Side-chain changes in a nanobody against a bacterial dioxygenase ferredoxin

The target was the ferredoxin subunit of bacterial 3-phenylpropionate/trans-cinnamate dioxygenase.

Target sequence: MNMLQWHQVCACDDVDEEDVVEFEHGGKLYAIYHTPSGFYASAGLCTHETARLTEGLVFGEVIECPMHMGRFHIPTGAAKGAPVCVNLVTHPVRIEDGKVFIGLADD

Starting nanobody, numbered sequentially rather than by an antibody scheme: EVQLVESGGGLVQPGRSLTLSCAASGFTFDGVAMGWYRQAPGKQRELVAAINNDGFEYADSVKGRFTISRDNAKNSIYLQMNSLRPEDTALYYCAIPKQPGNFFTRTNDNVYWGQGTQVTVSS

Backbone model:
Amino acid sequence: MNMLQWHQVCACDDVDEEDVVEFEHGGKLYAIYHTPSGFYASAGLCTHETARLTEGLVFGEVIECPMHMGRFHIPTGAAKGAPVCVNLVTHPVRIEDGKVFIGLADD
Amino acid sequence: EVQLVESGGGLVQPGRSLTLSCAASGFTFDGVAMGWYRQAPGKQRELVAAINNDGFEYADSVKGRFTISRDNAKNSIYLQMNSLRPEDTALYYCAIPKQPGNFFTRTNDNVYWGQGTQVTVSS
Repeated sequence: MNMLQWHQVCACDDVDEEDVVEFEHGGKLYAIYHTPSGFYASAGLCTHETARLTEGLVFGEVIECPMHMGRFHIPTGAAKGAPVCVNLVTHPVRIEDGKVFIGLADD
Repeated sequence: EVQLVESGGGLVQPGRSLTLSCAASGFTFDGVAMGWYRQAPGKQRELVAAINNDGFEYADSVKGRFTISRDNAKNSIYLQMNSLRPEDTALYYCAIPKQPGNFFTRTNDNVYWGQGTQVTVSS
């Protein structure tokens, strides 16, 4: 377990409510969501077929994968049933000065 | 229903150590960040240390002296405070973000708070 490093993703205004953007870092993809309850981050690929979650649909607190329509609860990453059964890995988010940061333990 | 109970505060001399504990209930511990804030009289509340499944964070003023740890089986976090200074005198709060995927900021108004435990460092 390492110290978290904070990486600026975008401005809060860059992501409309019920939308998602992609962030690439260290050869990995991450998804950053703006839901009615706030901003959240997860791994950027769906656990079922490695589809990019940024091409999916954000509906309330749920992300629907563009392939096979697997659904996950955005705040927790919880898989919401078939075809998905493996939860998304989530990452912490911090909002400072109108900017969205993702926390990653890179070391 | 979320409850946070801090303990372990007290009066100690400079250079001594204390261990704070926070027991949490009413939520699932898995993946949720937990942390410690402190507030000295007349000062803003500040983040001291925080931990989740990915990693940890410390305020610059306590790095190398304080260590945060957690015990998932007991839904508890701990703050080992070494080499205490008078400037560490404060009311120490355990905190959990109200939104499960969020983390802490320097000042955060979207958290559950405990009642706090007083740490006083004085000769």

All structures here were predicted, and every shift in binding was calculated from them rather than measured.

1. The first step made two changes in the nanobody, F56T in CDR2 and N102Q in CDR3. Computed binding fell sharply. Phe56 had rested against target Met1, Asn2 and Met3, with backbone hydrogen bonds to Asn2 and Leu4, while binder Asn102 had only grazed the target. The variant could not be placed reliably. Losing the aromatic ring was a plausible cause, though the two changes were not separated.

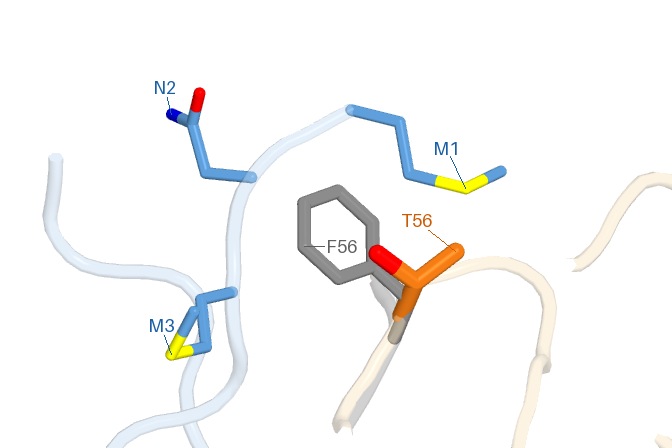
F56T laid onto the parent's pose, with the old side chain gray, the new one orange and target Met1, Asn2 and Met3 blue. These views use one predicted model apiece and draw its polar contacts as dashes; the text goes by what most predictions agree on, which may be fewer bonds.

2. F103H, in CDR3, was strongly disfavored by the calculation. Phe103 had sat against target Leu4, Trp6 and Pro92, and with histidine no dependable binding mode emerged. This hydrophobic patch probably suited a smaller, more polar ring poorly.

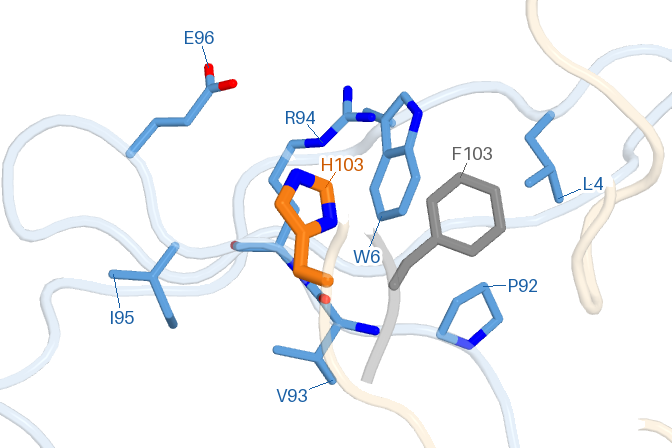
F103H laid onto the parent's pose, near target Leu4, Trp6, Pro92 and Val93.

3. D54Q in CDR2 was paired with F103W in CDR3. Computed binding went up, and this variant became the parent. Gln54 kept the hydrogen bond to target His91 and, with its longer reach, added one to the Thr90 backbone. Trp103 covered the same hydrophobic patch with a larger ring, although the backbone bond to target Val93 dropped out. Elsewhere, binder Arg106 gained a salt bridge to target Glu96. Either change could have contributed.

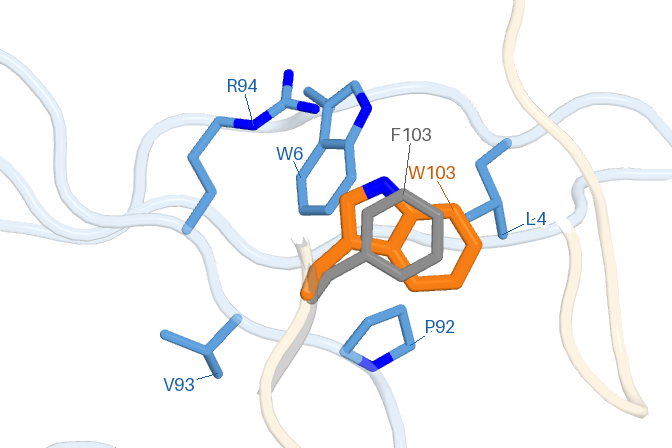
F103W among target Leu4, Trp6, Pro92, Val93 and Arg94.

4. Combining F56Q in CDR2 with P100Q and W103L in CDR3 sent computed binding far down. In the parent, Phe56 had covered the target's N-terminus, Pro100 had leaned on target Thr76, and Trp103 had occupied the hydrophobic patch. No trustworthy complex was predicted, perhaps because three nonpolar contacts were disturbed at once.

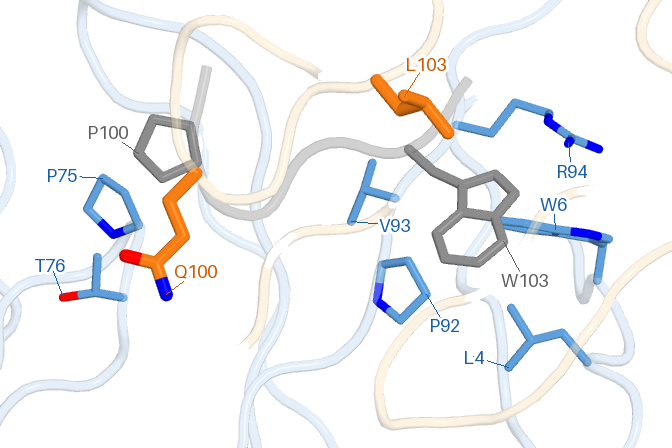
W103L and P100Q laid onto the parent's pose, with target Leu4, Trp6, Pro75, Thr76 and Pro92.

5. The calculation heavily disfavored Q54W in CDR2 together with F104W in CDR3. Gln54 had hydrogen-bonded to target Thr90 and His91, and the Phe104 backbone to target Arg94. The variant's placement was uncertain, so crowding by the two bulky rings was only a possible explanation.

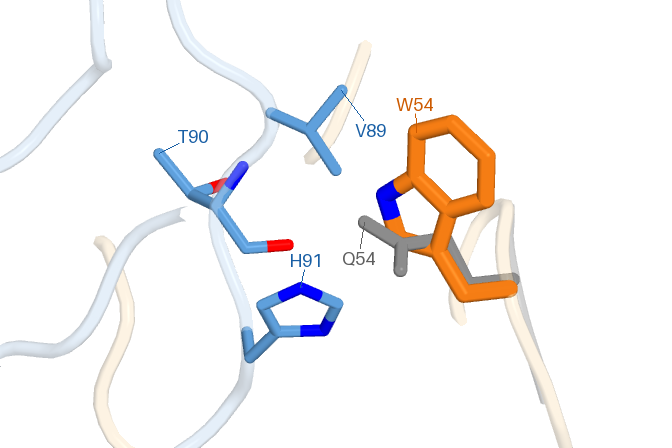
Q54W beside target Val89, Thr90 and His91.

6. N52E in CDR2 came with P100A and F104V in CDR3, and computed binding dropped steeply. Asn52 had only brushed target Met1 and Pro92, and the new contacts could not be established. A charge near that nonpolar surface may have been costly, as may the trimming of Phe104 or of Pro100, which had lain on target Thr76.

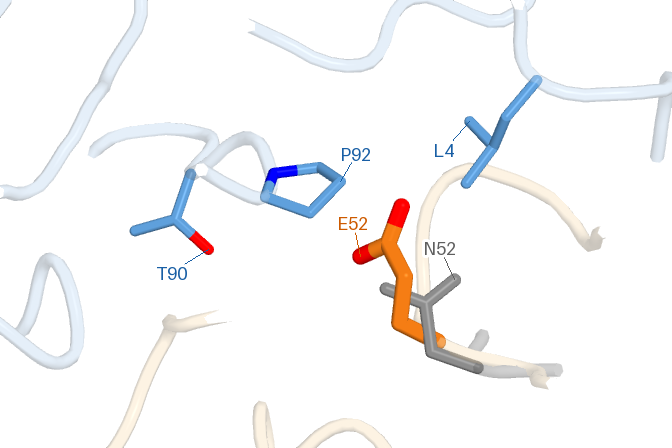
N52E near target Leu4, Thr90 and Pro92.

7. G31N, in CDR1, left computed binding about level. Gly31 had made no lasting contact, whereas Asn31 hydrogen-bonded to target Thr90, and binder Pro100 picked up packing against target Pro75. A lone hydrogen bond may only have repaid the cost of taking the amide away from water. The change was not carried forward.

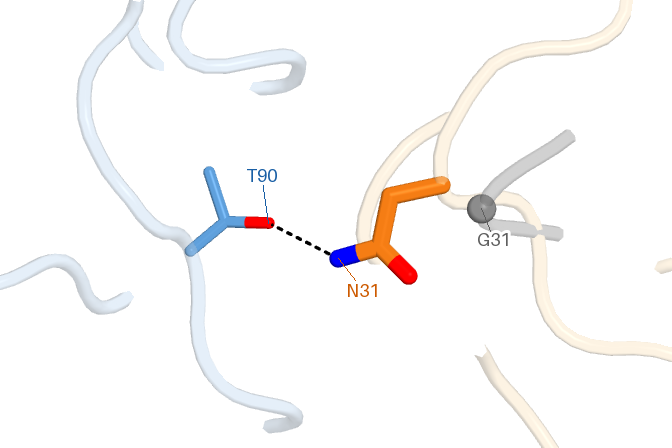
G31N next to target Thr90.

8. With F56Q in CDR2 and W103V in CDR3, computed binding ended far below the parent's. The pair removed the rings that had covered the target's N-terminus and its Leu4, Trp6 and Pro92 patch, and the nanobody found no well-defined position. A polar amide and a short branched side chain presumably could not replace so much nonpolar surface.

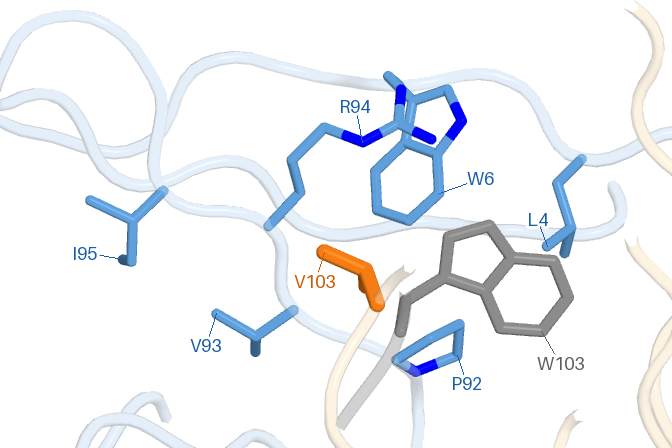
W103V laid onto the parent's pose, facing target Leu4, Trp6 and Pro92.

9. E57Y in CDR2 plus P100F in CDR3 was strongly disfavored. Glu57 had formed a salt bridge with target Arg94 and a hydrogen bond with Trp6. Tyrosine could not supply that charge, and phenylalanine may have been too large for proline's place against target Thr76. Without a credible predicted complex, neither idea could be checked.

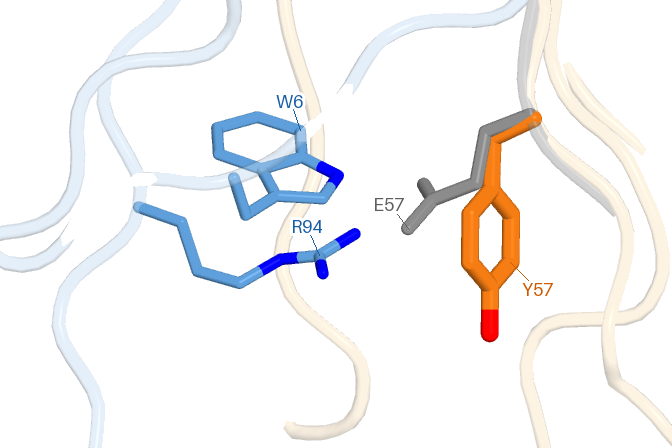
E57Y laid onto the parent's pose, beside target Trp6 and Arg94.

10. This step joined N52L and Q54N in CDR2 with R106S in CDR3. Computed binding went down. Leu52 gained packing against target Pro92, and binder Gly101 formed a backbone bond with target Val93. However, the shorter Asn54 held target His91 without reaching Thr90, and Ser106 gave up the salt bridge to target Glu96. The losses apparently outweighed the gains.

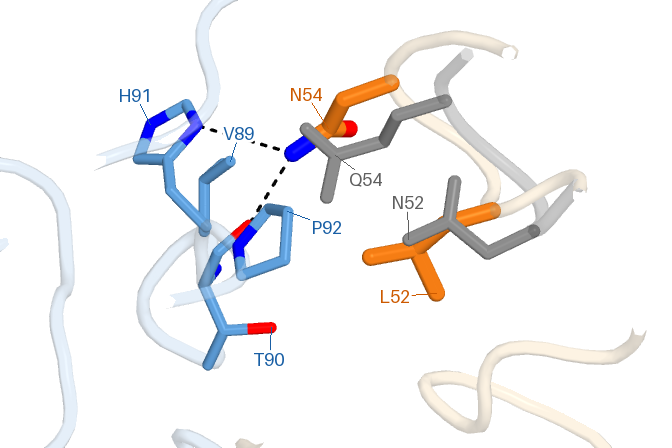
Q54N and N52L along target Val89, Thr90, His91 and Pro92.

11. F104D alone, in CDR3, lowered computed binding greatly and left the nanobody's position unresolved. Phe104 had bonded to target Arg94 through its backbone, which aspartate could also have done, so the contacts did not explain the result. The ring may have helped to shape the loop.

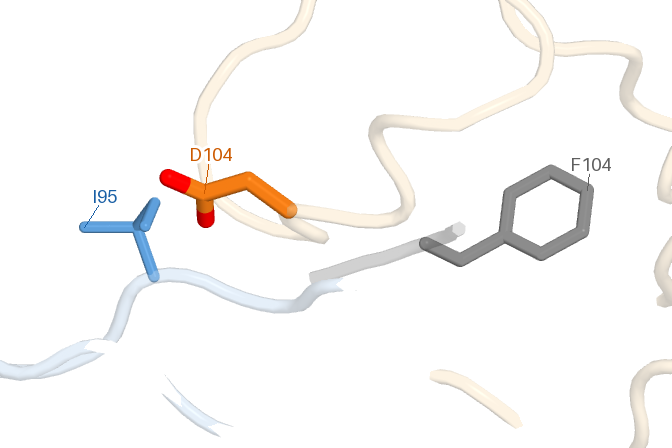
F104D laid onto the parent's pose, near target Ile95.

12. N102Y, in CDR3, was favored by the calculation and entered the parent. Asn102 had scarcely reached target Phe39 and Tyr40. Tyrosine packed against both and against Val93, and hydrogen-bonded to the Phe39 backbone. Binder Gly101 also gained a backbone bond with target Val93, while binder Arg106 lost its salt bridge. The long ring with its polar tip seemed to fill space that asparagine had left open.

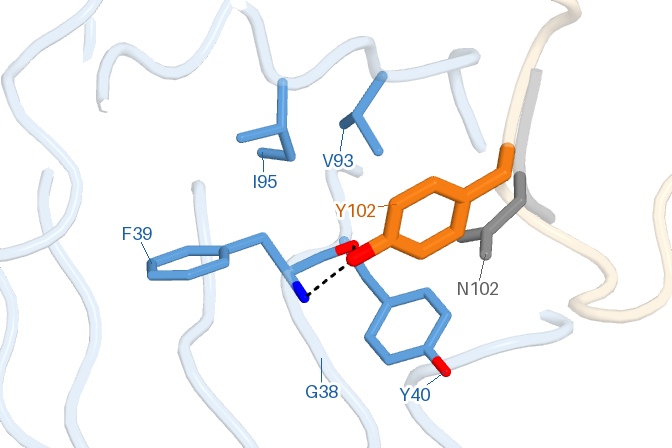
N102Y with target Gly38, Phe39, Tyr40, Val93 and Ile95.

13. F29H in CDR1, with N53F and F56W in CDR2, brought computed binding down. His29 lost the packing that phenylalanine had made against target Thr76 and Thr90. Phe53 only skimmed target Met1, as asparagine had, and Trp56 reproduced the contacts of Phe56. The loss at position 29 was the most visible cause, though it was not tested alone.

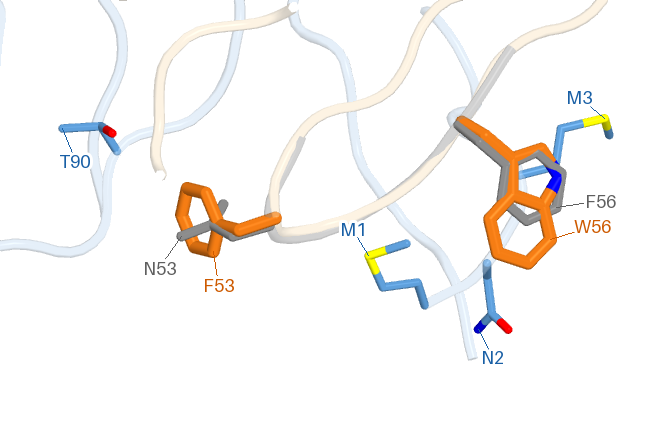
F56W and N53F near target Met1, Asn2, Met3 and Thr90.

14. Q54D restored the starting residue at this CDR2 position, and the calculation disfavored it. The hydrogen bonds to target Thr90 and His91 disappeared, leaving only faint contact with Met1, Asn2 and Ala105. Aspartate, shorter and unable to donate a side-chain hydrogen bond, probably could not span the same partners. This single change showed that Gln54 mattered to computed binding in this parent.

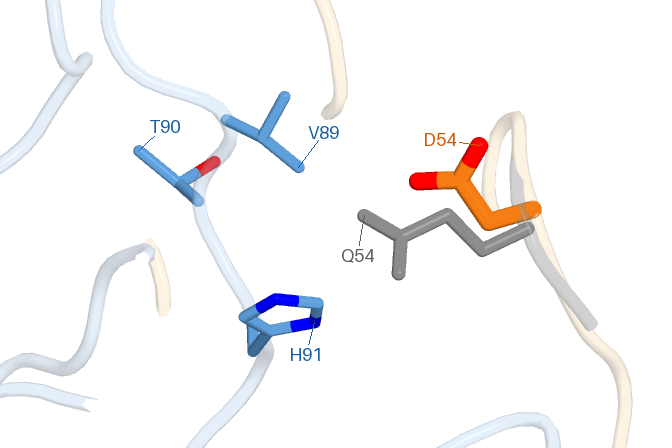
Q54D beside target Val89, Thr90 and His91.

15. After Y102F in CDR3, computed binding went down by a wide margin. Removing just the hydroxyl cost both the hydrogen bond to the target's Phe39 backbone and the packing against Phe39 and Tyr40, leaving only Val93. The hydroxyl therefore appeared to hold the whole ring in place.

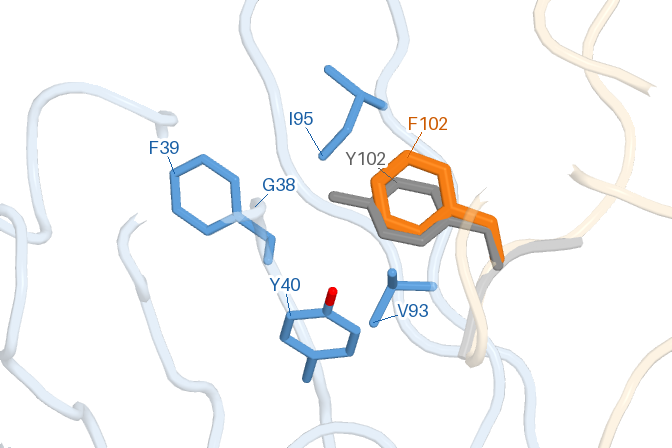
Y102F with target Phe39, Tyr40 and Val93.

16. G31N in CDR1 was combined with N52F and E57D in CDR2. Computed binding rose, and all three were kept. Asn31 now hydrogen-bonded to the backbones of target Thr76, Leu88 and Thr90 and to the Thr90 side chain, while Phe52 lay across target Thr90, His91 and Pro92. Asp57 lost glutamate's links to target Trp6 and Arg94. Nearby, binder Asn53 gained a bond to the target's Thr90 backbone, Gln54 traded its two bonds for a backbone bond with target Asn2, and binder Phe29 left target Thr76. Since G31N alone had been neutral in an earlier parent, its richer contacts may have depended on the changes around it.

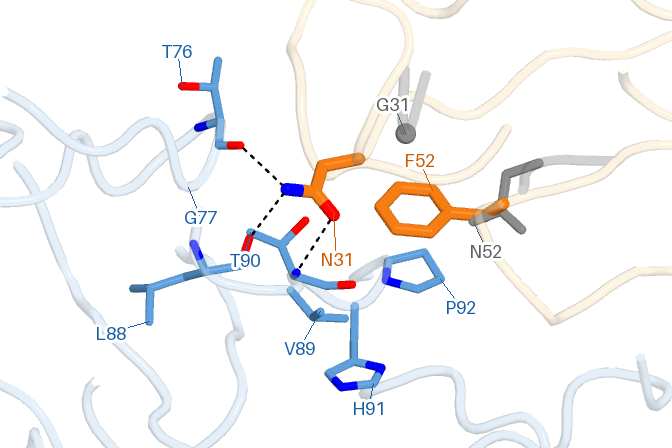
G31N and N52F against target Thr76, Leu88, Val89, Thr90, His91 and Pro92.

The best design overall came from step 16. It carried G31N, N52F, D54Q, E57D, N102Y and F103W, and its computed binding stood far above that of the starting nanobody.

Final sequence: EVQLVESGGGLVQPGRSLTLSCAASGFTFDNVAMGWYRQAPGKQRELVAAIFNQGFDYADSVKGRFTISRDNAKNSIYLQMNSLRPEDTALYYCAIPKQPGYWFTRTNDNVYWGQGTQVTVSS

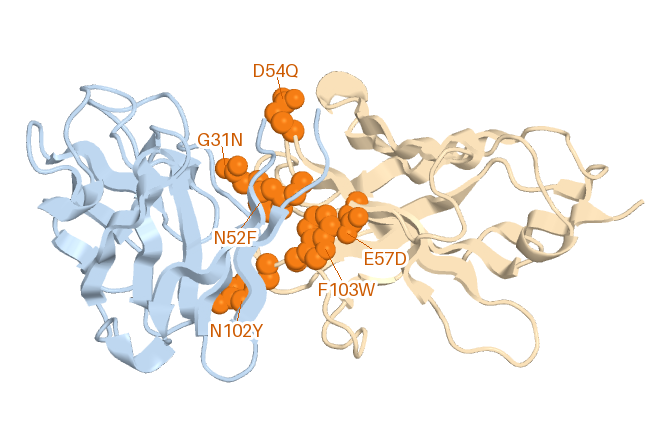
The whole final complex, with the target pale blue, the binder pale orange and side chains that differ from the start as orange spheres.

Against this target, the predictions favored aromatic side chains supported by hydrogen bonds to the target's backbone. In CDR3, they preferred a large hydrophobic ring at position 103 for target Leu4, Trp6 and Pro92, and tyrosine, hydroxyl included, at 102 for target Phe39 and Tyr40. In CDR2, the best design placed Phe56 on the target's N-terminus and Phe52 over target Thr90 to Pro92. Neutral amides at binder positions 31, 53 and 54 suited the region around target Thr90, while binder Gln99 bonded to target Ser37 and Tyr40.

The predictions disfavored histidine at binder position 103, phenylalanine at 102, and aspartate at 54 or 104, each tested alone. Variants that put a nonaromatic residue at 56 or 103, or replaced Pro100, also had much lower computed binding, though that evidence came only from combined changes.